# Tuning a minibinder against a Bacteroidota esterase

The target is an esterase from Bacteroidota, or possibly one domain of it. The binding site centres on a β-strand, with a nearby helix and the N-terminal loop also contributing.

Target sequence: MERVELNMPEKVLFTTRIPLRITDMNYSGHLGNDAVLSIAHEARIQFFSHFGFTEMNLGGTGIIMADAAIKFISEAFAHEVLDVTMSVDGFTRVGFSLFYHFRSQNRDVAIIRTNIVCFDYENRKVVSLPPHVKDMWI

The 75-residue starting minibinder: MLRIEIYKNVSSEEELEEEVKEAIEYLKELKDDDIYIIHFFLNGKVKVTLMREGDKIKVTTFEDGKVEVKYVDVN

Predicted starting complex, target first:
Amino acid sequence: MERVELNMPEKVLFTTRIPLRITDMNYSGHLGNDAVLSIAHEARIQFFSHFGFTEMNLGGTGIIMADAAIKFISEAFAHEVLDVTMSVDGFTRVGFSLFYHFRSQNRDVAIIRTNIVCFDYENRKVVSLPPHVKDMWI
Amino acid sequence: MLRIEIYKNVSSEEELEEEVKEAIEYLKELKDDDIYIIHFFLNGKVKVTLMREGDKIKVTTFEDGKVEVKYVDVN
């Protein structure tokens, strides 16, 4: 297992703002773990859409999430709006890593990494990352 | 001190065993004070959770609604 280093890559590719809702809070009133992954998923969809892609069509291929890692830095609450910045790194022949930096009011909230693998859902096979997709992000 | 949670999807019981073994070695080598928790999923269900607690790694296994806990020494 490779060392998990949860630091943002230097090149920012996308930024969005996502309001926190009361349903994102756990019973103690803080941002819940499941909500972090759900918000990251929303940001990922917006990121792909920004580049003209969807999760089912990333330059002609689908994707699957191989794993996720979350570094929790500070709490966030309903009524706050997350500033989410996204970067890409960790390119392989078949995939890449998405990085998500959650901030609220200039406070670091979390860093998330999702490892993405290109996948052919029809043939149920891992496939190569299309080179033109990688070229848009390097 | 920060909390880091890792969520891994595996595709078979064989891969699960191999990945858990590698993750235990990873947790033994940690030198920082951060809290690391690693969750392994097979077919959308959590099967194993690892957490380093001082000089021990807590291994929690989930099977058919049963929860079993064991500890692995770091040293």

All structures and binding outcomes here are computed predictions, not measurements.

The binder's first strand pairs with the target's through backbone hydrogen bonds to A66, A68, I70 and F72. Binder R3, E5 and Y7 reach the target's helical residues N33 and L37, while binder I6, E22, Y26 and I38 meet its N-terminal loop. Each variant is made from, and compared with, the best design so far, called the reference.

1. What would you expect from applying E5→D + Y7→H to the binder? Prediction: weaker binding. In the reference, binder E5 hydrogen-bonds to target N33 and rests on F72, while binder Y7 lies against target L37, A68 and I70. Aspartate has less reach than glutamate, and histidine offers that hydrophobic patch a more polar ring. The variant has no reliably modelled placement, however, so neither explanation can be checked.

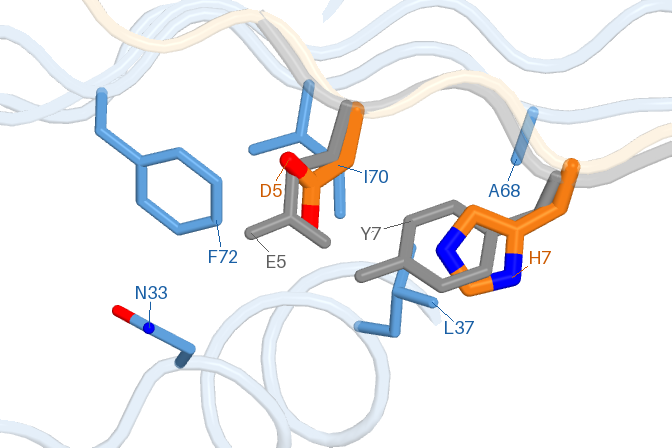
E5→D + Y7→H, with old side chains in gray, new ones in orange, and target N33, L37, A68, I70 and F72 in blue. These views use one predicted model apiece and draw its polar contacts as dashes; only those that persist from model to model count as bonds in the text.

2. Is the I4→E + Y26→H version a better binder than the reference? Prediction: no, a far poorer one. Binder I4 normally leans on target K71, and Y26, in the binder's first helix, covers target M1, E2 and R3 while hydrogen-bonding to the backbone of V4. Both substitutions reduce nonpolar surface, which may be the cost, but the new complex is too uncertain to read.

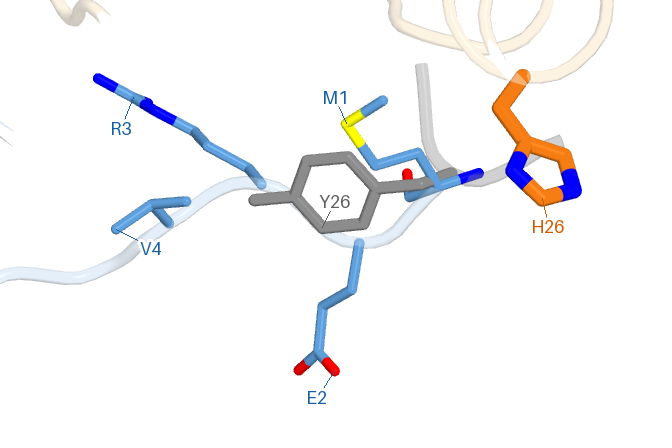
Y26→H beside target M1, E2, R3 and V4.

3. Does E5→R + K8→D leave binding better or worse? Prediction: much worse. Both substitutions reverse a charge on the pairing strand. Position 5 trades the acid that bonds to target N33 for a long cation, and position 8, where lysine grazes target D67, becomes acidic. Repulsion from D67 is plausible, though there is no dependable binding geometry to confirm it.

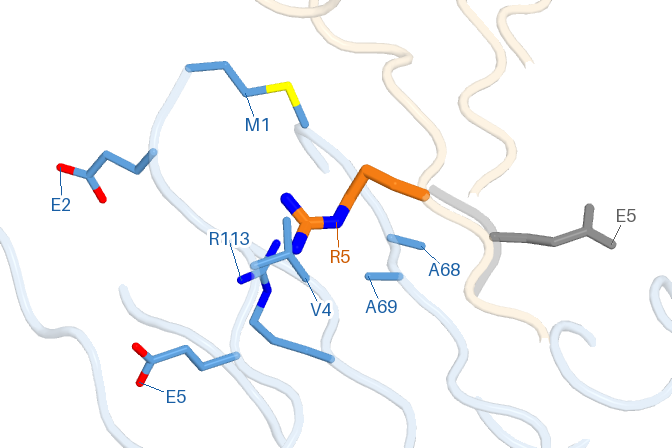
E5→R, with the variant laid onto the reference pose and target M1, E2, V4, E5, A68, A69 and R113 drawn.

4. What should happen with E5→F + Y7→W? Prediction: much weaker binding. These neighbours on one face of the binder strand normally meet target N33, F72 and the patch around L37. Two enlarged side chains could crowd each other and disturb the strand pairing. That remains an inference, since this variant also finds no clear seat on the target.

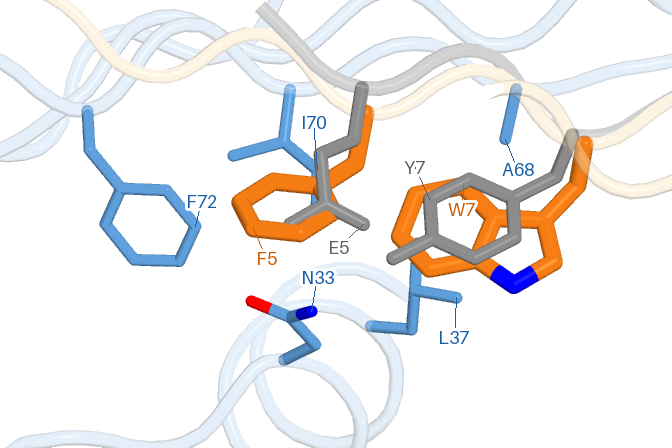
E5→F + Y7→W near target N33, L37, A68, I70 and F72.

5. Does L2→Y + K58→E make a better binder than the reference? Prediction: yes, a better one. Binder L2 touches only target K71, whereas tyrosine spans K71 and I73, although binder Y26 loses contact with target E2. A broad ring suits the hydrocarbon parts of lysine and isoleucine. Binder position 58 has no lasting target contact before or after, so tyrosine is the likelier contributor, but the two are not tested separately. Both carry forward into the new reference.

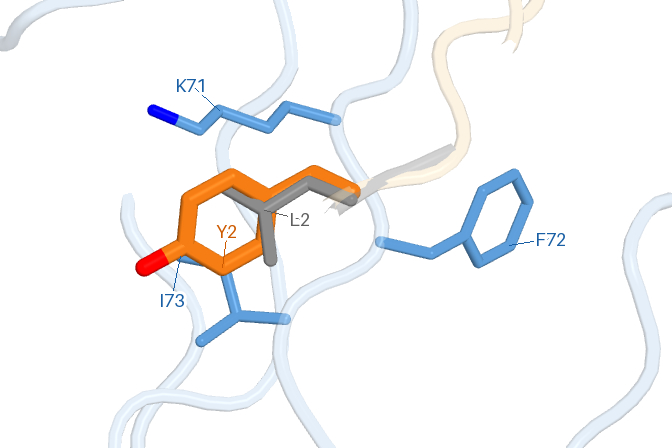
L2→Y beside target K71, F72 and I73.

6. Is binding better or worse after Y2→V + I38→V? Prediction: worse. Valine at binder position 2 keeps target K71 but no longer reaches I73, while V38, on the binder's second strand, still meets target M1. The lost I73 contact offers a reasonable explanation, though the smaller side chain at 38 may also matter.

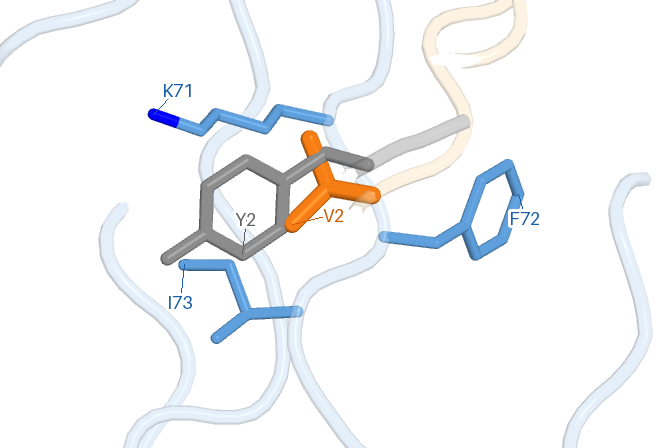
Y2→V beside target K71, F72 and I73.

7. What would you expect from V20→L + K31→P + D34→E? Prediction: much weaker binding. None of these binder positions holds a steady contact with the target in either design. Elsewhere, binder I6 loses target M1 and binder Y26 regains target E2, shifts that hardly explain so large a drop. A loop proline or a larger helix residue might disturb the binder's own fold.

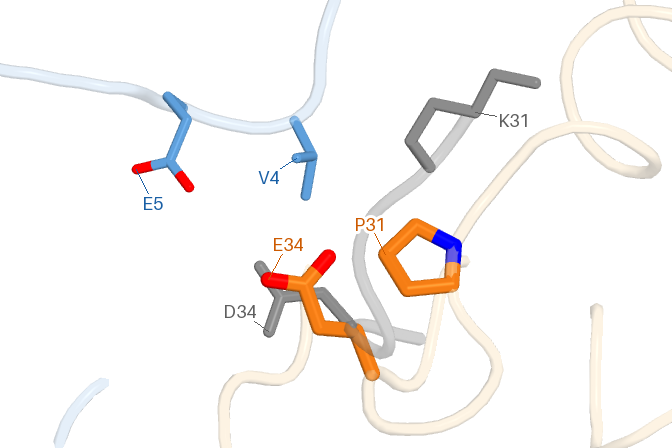
K31→P + D34→E, with target V4 and E5.

8. Is the Y2→S + Y26→L version an improvement on the reference? Prediction: no, it is a poorer binder. Serine retains target K71 but gives up I73. Leucine lies against target M1, E2 and R3, yet has no hydroxyl to replace tyrosine's hydrogen bond to the V4 backbone. Either loss could contribute.

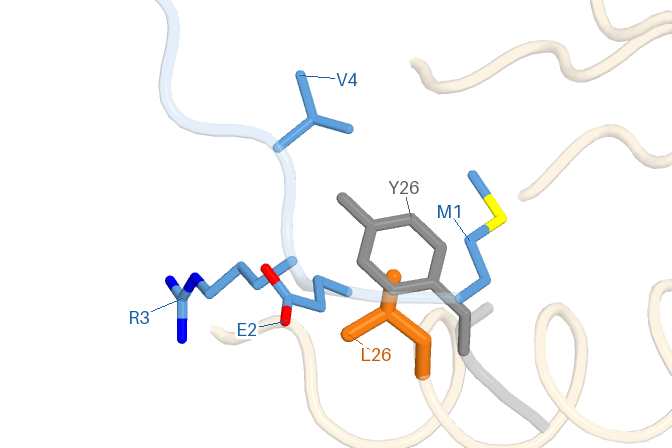
Y26→L beside target M1, E2, R3 and V4.

9. Does I6→K + K8→Y strengthen or weaken binding? Prediction: it weakens it greatly. Binder I6 nestles against target M1 and V4, whereas lysine meets A69 instead. The new Y8 contacts target M1 and D67, but binder Y26 loses its hydrogen bond to target V4. Putting a charge in place of a hydrophobic side chain may loosen the hold on the target's N-terminal loop.

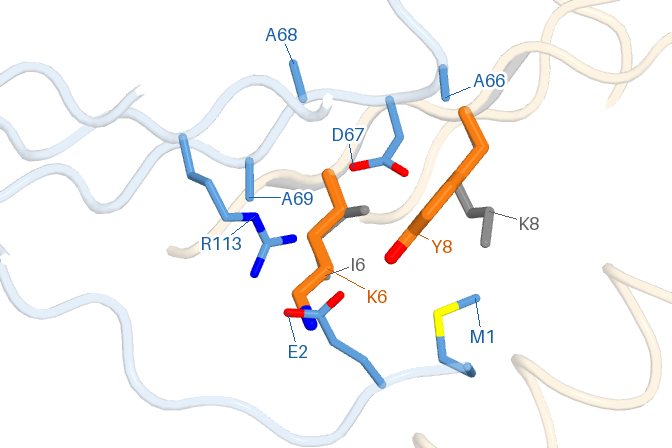
I6→K + K8→Y among target residues including M1, A66, D67 and A69.

10. What is the likely effect of Y2→W + R3→K + E5→R? Prediction: much weaker binding. Binder R3 and E5 both hydrogen-bond to target N33 and lean on F72, while binder Y2 covers target K71 and I73. No trustworthy arrangement emerges for the variant. Arginine at position 5 again accompanies a large loss, perhaps through bulk or charge, but again it arrives with other changes.

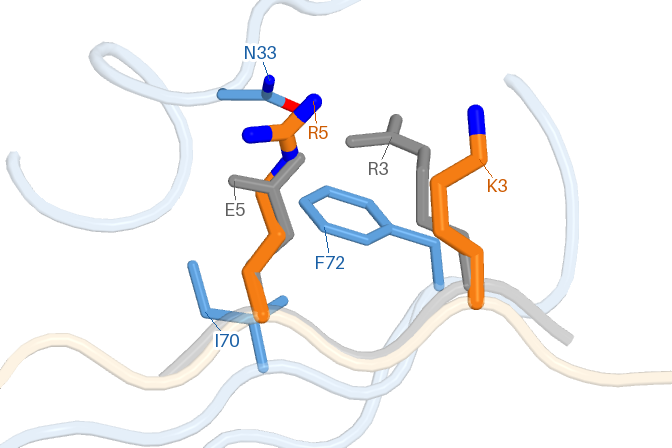
R3→K + E5→R near target N33, I70 and F72.

11. Does E5→A + N9→M + D34→N give a better binder than the reference? Prediction: yes, it does. Binder A5 keeps the backbone hydrogen bond to target I70 while shedding glutamate's contacts with N33 and F72. Binder M9 only brushes target M65 and A66, where asparagine makes hydrogen bonds, and binder position 34 stays off the interface. These contacts do not explain the gain, though fewer polar groups may need to shed water on binding. This variant becomes the reference.

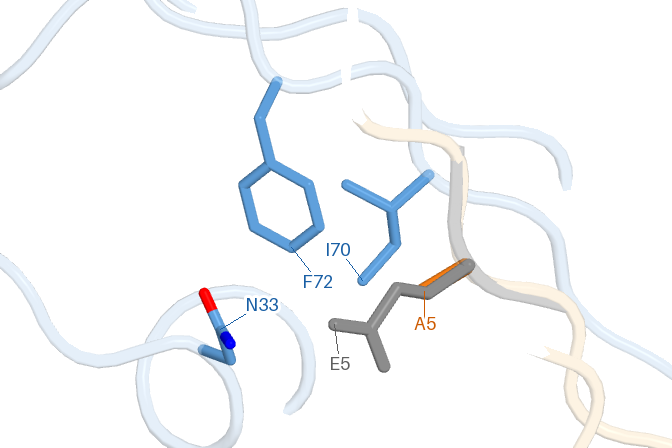
E5→A near target N33, I70 and F72.

12. Is binding better or worse with M1→G + I37→T in the binder? Prediction: better. Neither position, one at the binder's N-terminus and one in its second strand, contacts the target consistently before or after. Any benefit is presumably indirect, and the contacts give no reason for it. Both substitutions join the reference.

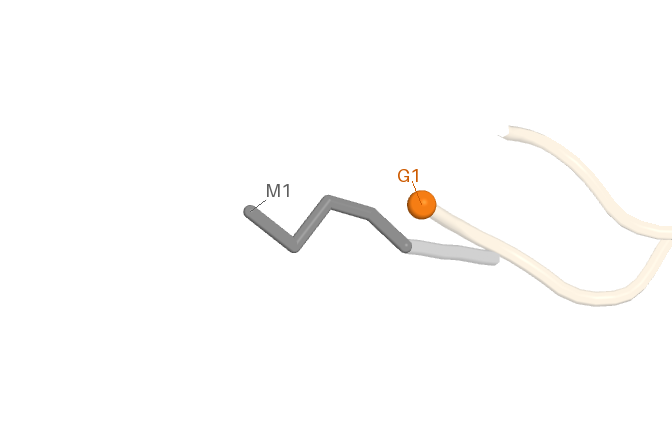
The binder's M1→G substitution, with no target residue close enough to draw.

13. What would you expect from Y2→I + I4→W + I6→W? Prediction: much weaker binding. Binder I2 loses target I73, W4 rests on target L6 and K71, and W6 keeps target M1 but swaps V4 for A69. Binder K8 also settles against target M1. However, two hydrogen bonds disappear, from binder M9 to target A66 and from binder Y26 to target V4. The bulky rings may gain contact at the expense of alignment.

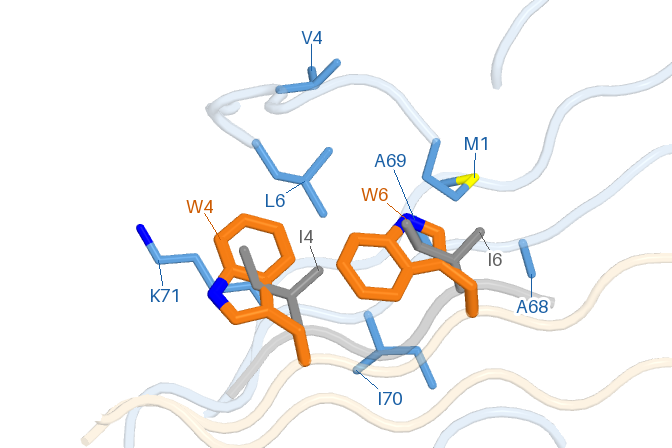
I4→W + I6→W among target residues including M1, V4, L6, A69 and K71.

14. Is the Y2→V + M9→N version better than the reference? Prediction: no, it is a poorer binder. Asparagine keeps the backbone pairing with target A66 and restores a hydrogen bond to the M65 backbone, but lacks the packing against A66 that methionine shows in the current reference. Valine once more falls short of target I73. The extra hydrogen bond apparently does not repay the lost packing.

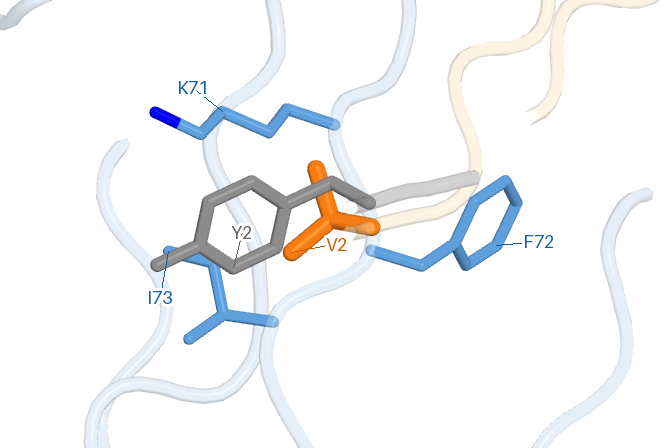
Y2→V with target K71, F72 and I73.

15. Does Y2→P + K8→E leave binding better or worse? Prediction: much worse. Proline touches target K71 without reaching I73, and it generally fits strands poorly. Binder E8 places a negative charge close to target D67. Repulsion there would also fit the aspartate in variant 3, although neither variant isolates it.

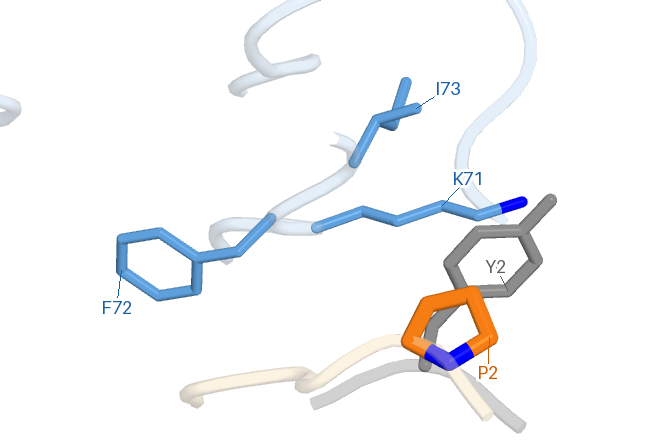
Y2→P beside target K71, F72 and I73.

16. What should happen with Y2→F + Y7→W + Y26→W? Prediction: weaker binding. Binder F2 preserves the contacts with target K71 and I73, and W7 keeps tyrosine's contacts while adding target N33. Binder W26 covers target M1 and V4 instead of M1 and R3, and its hydrogen bond moves from the backbone of V4 to that of E2. This rearrangement may be costly, but so may the bulk at 7 or the missing hydroxyl at 2.

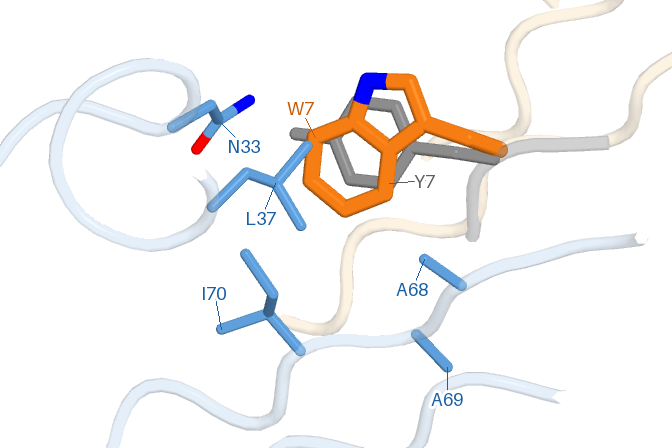
Y7→W near target N33, L37, A68, A69 and I70.

17. Does Y7→V + E22→I make a better binder than the reference? Prediction: no, they are about on par. Binder V7 keeps the backbone bond to target A68 but loses the ring's packing against L37, A68 and I70. Binder I22 sits against target M1, which glutamate only skims, and binder H39 replaces binder R3 as the partner of target N33. Gains and losses may cancel, and the reference stays unchanged.

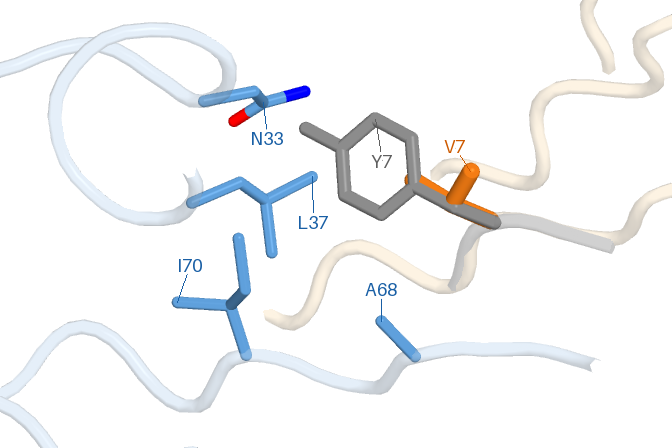
Y7→V near target N33, L37, A68 and I70.

The best design overall is variant 12, which carries M1→G + L2→Y + E5→A + N9→M + D34→N + I37→T + K58→E and is predicted to bind far better than the starting design.

Final sequence: GYRIAIYKMVSSEEELEEEVKEAIEYLKELKDDNIYTIHFFLNGKVKVTLMREGDKIEVTTFEDGKVEVKYVDVN

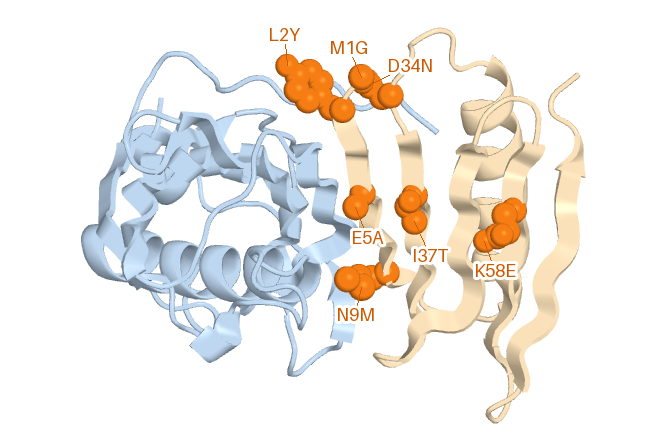
The final complex, with the target in pale blue, the binder in pale orange and side chains that differ from the start as orange spheres.

So what does this target want? The predictions favor a binder strand that pairs with target A66, A68, I70 and F72. Along it, they favor tyrosine at position 2 to span target K71 and I73, arginine at 3 against target N33 and F72, a small alanine at 5, and methionine at 9 against target A66. Binder Y7 covers the hydrophobic patch around target L37, although valine is tolerated there when paired with isoleucine at 22.

At the target's N-terminal loop, the favored arrangement keeps the binder's hydrophobic I6 and I38 against target M1, with binder Y26 hydrogen-bonded to the target's V4 backbone.

Because the substitutions come in groups, each preference is tentative. Still, the predictions argue against short side chains at binder position 2, large ones at 5, charge or extra bulk at 4 and 6, an acid at 8 near target D67, and replacements at 26 that give up the hydrogen bond to target V4.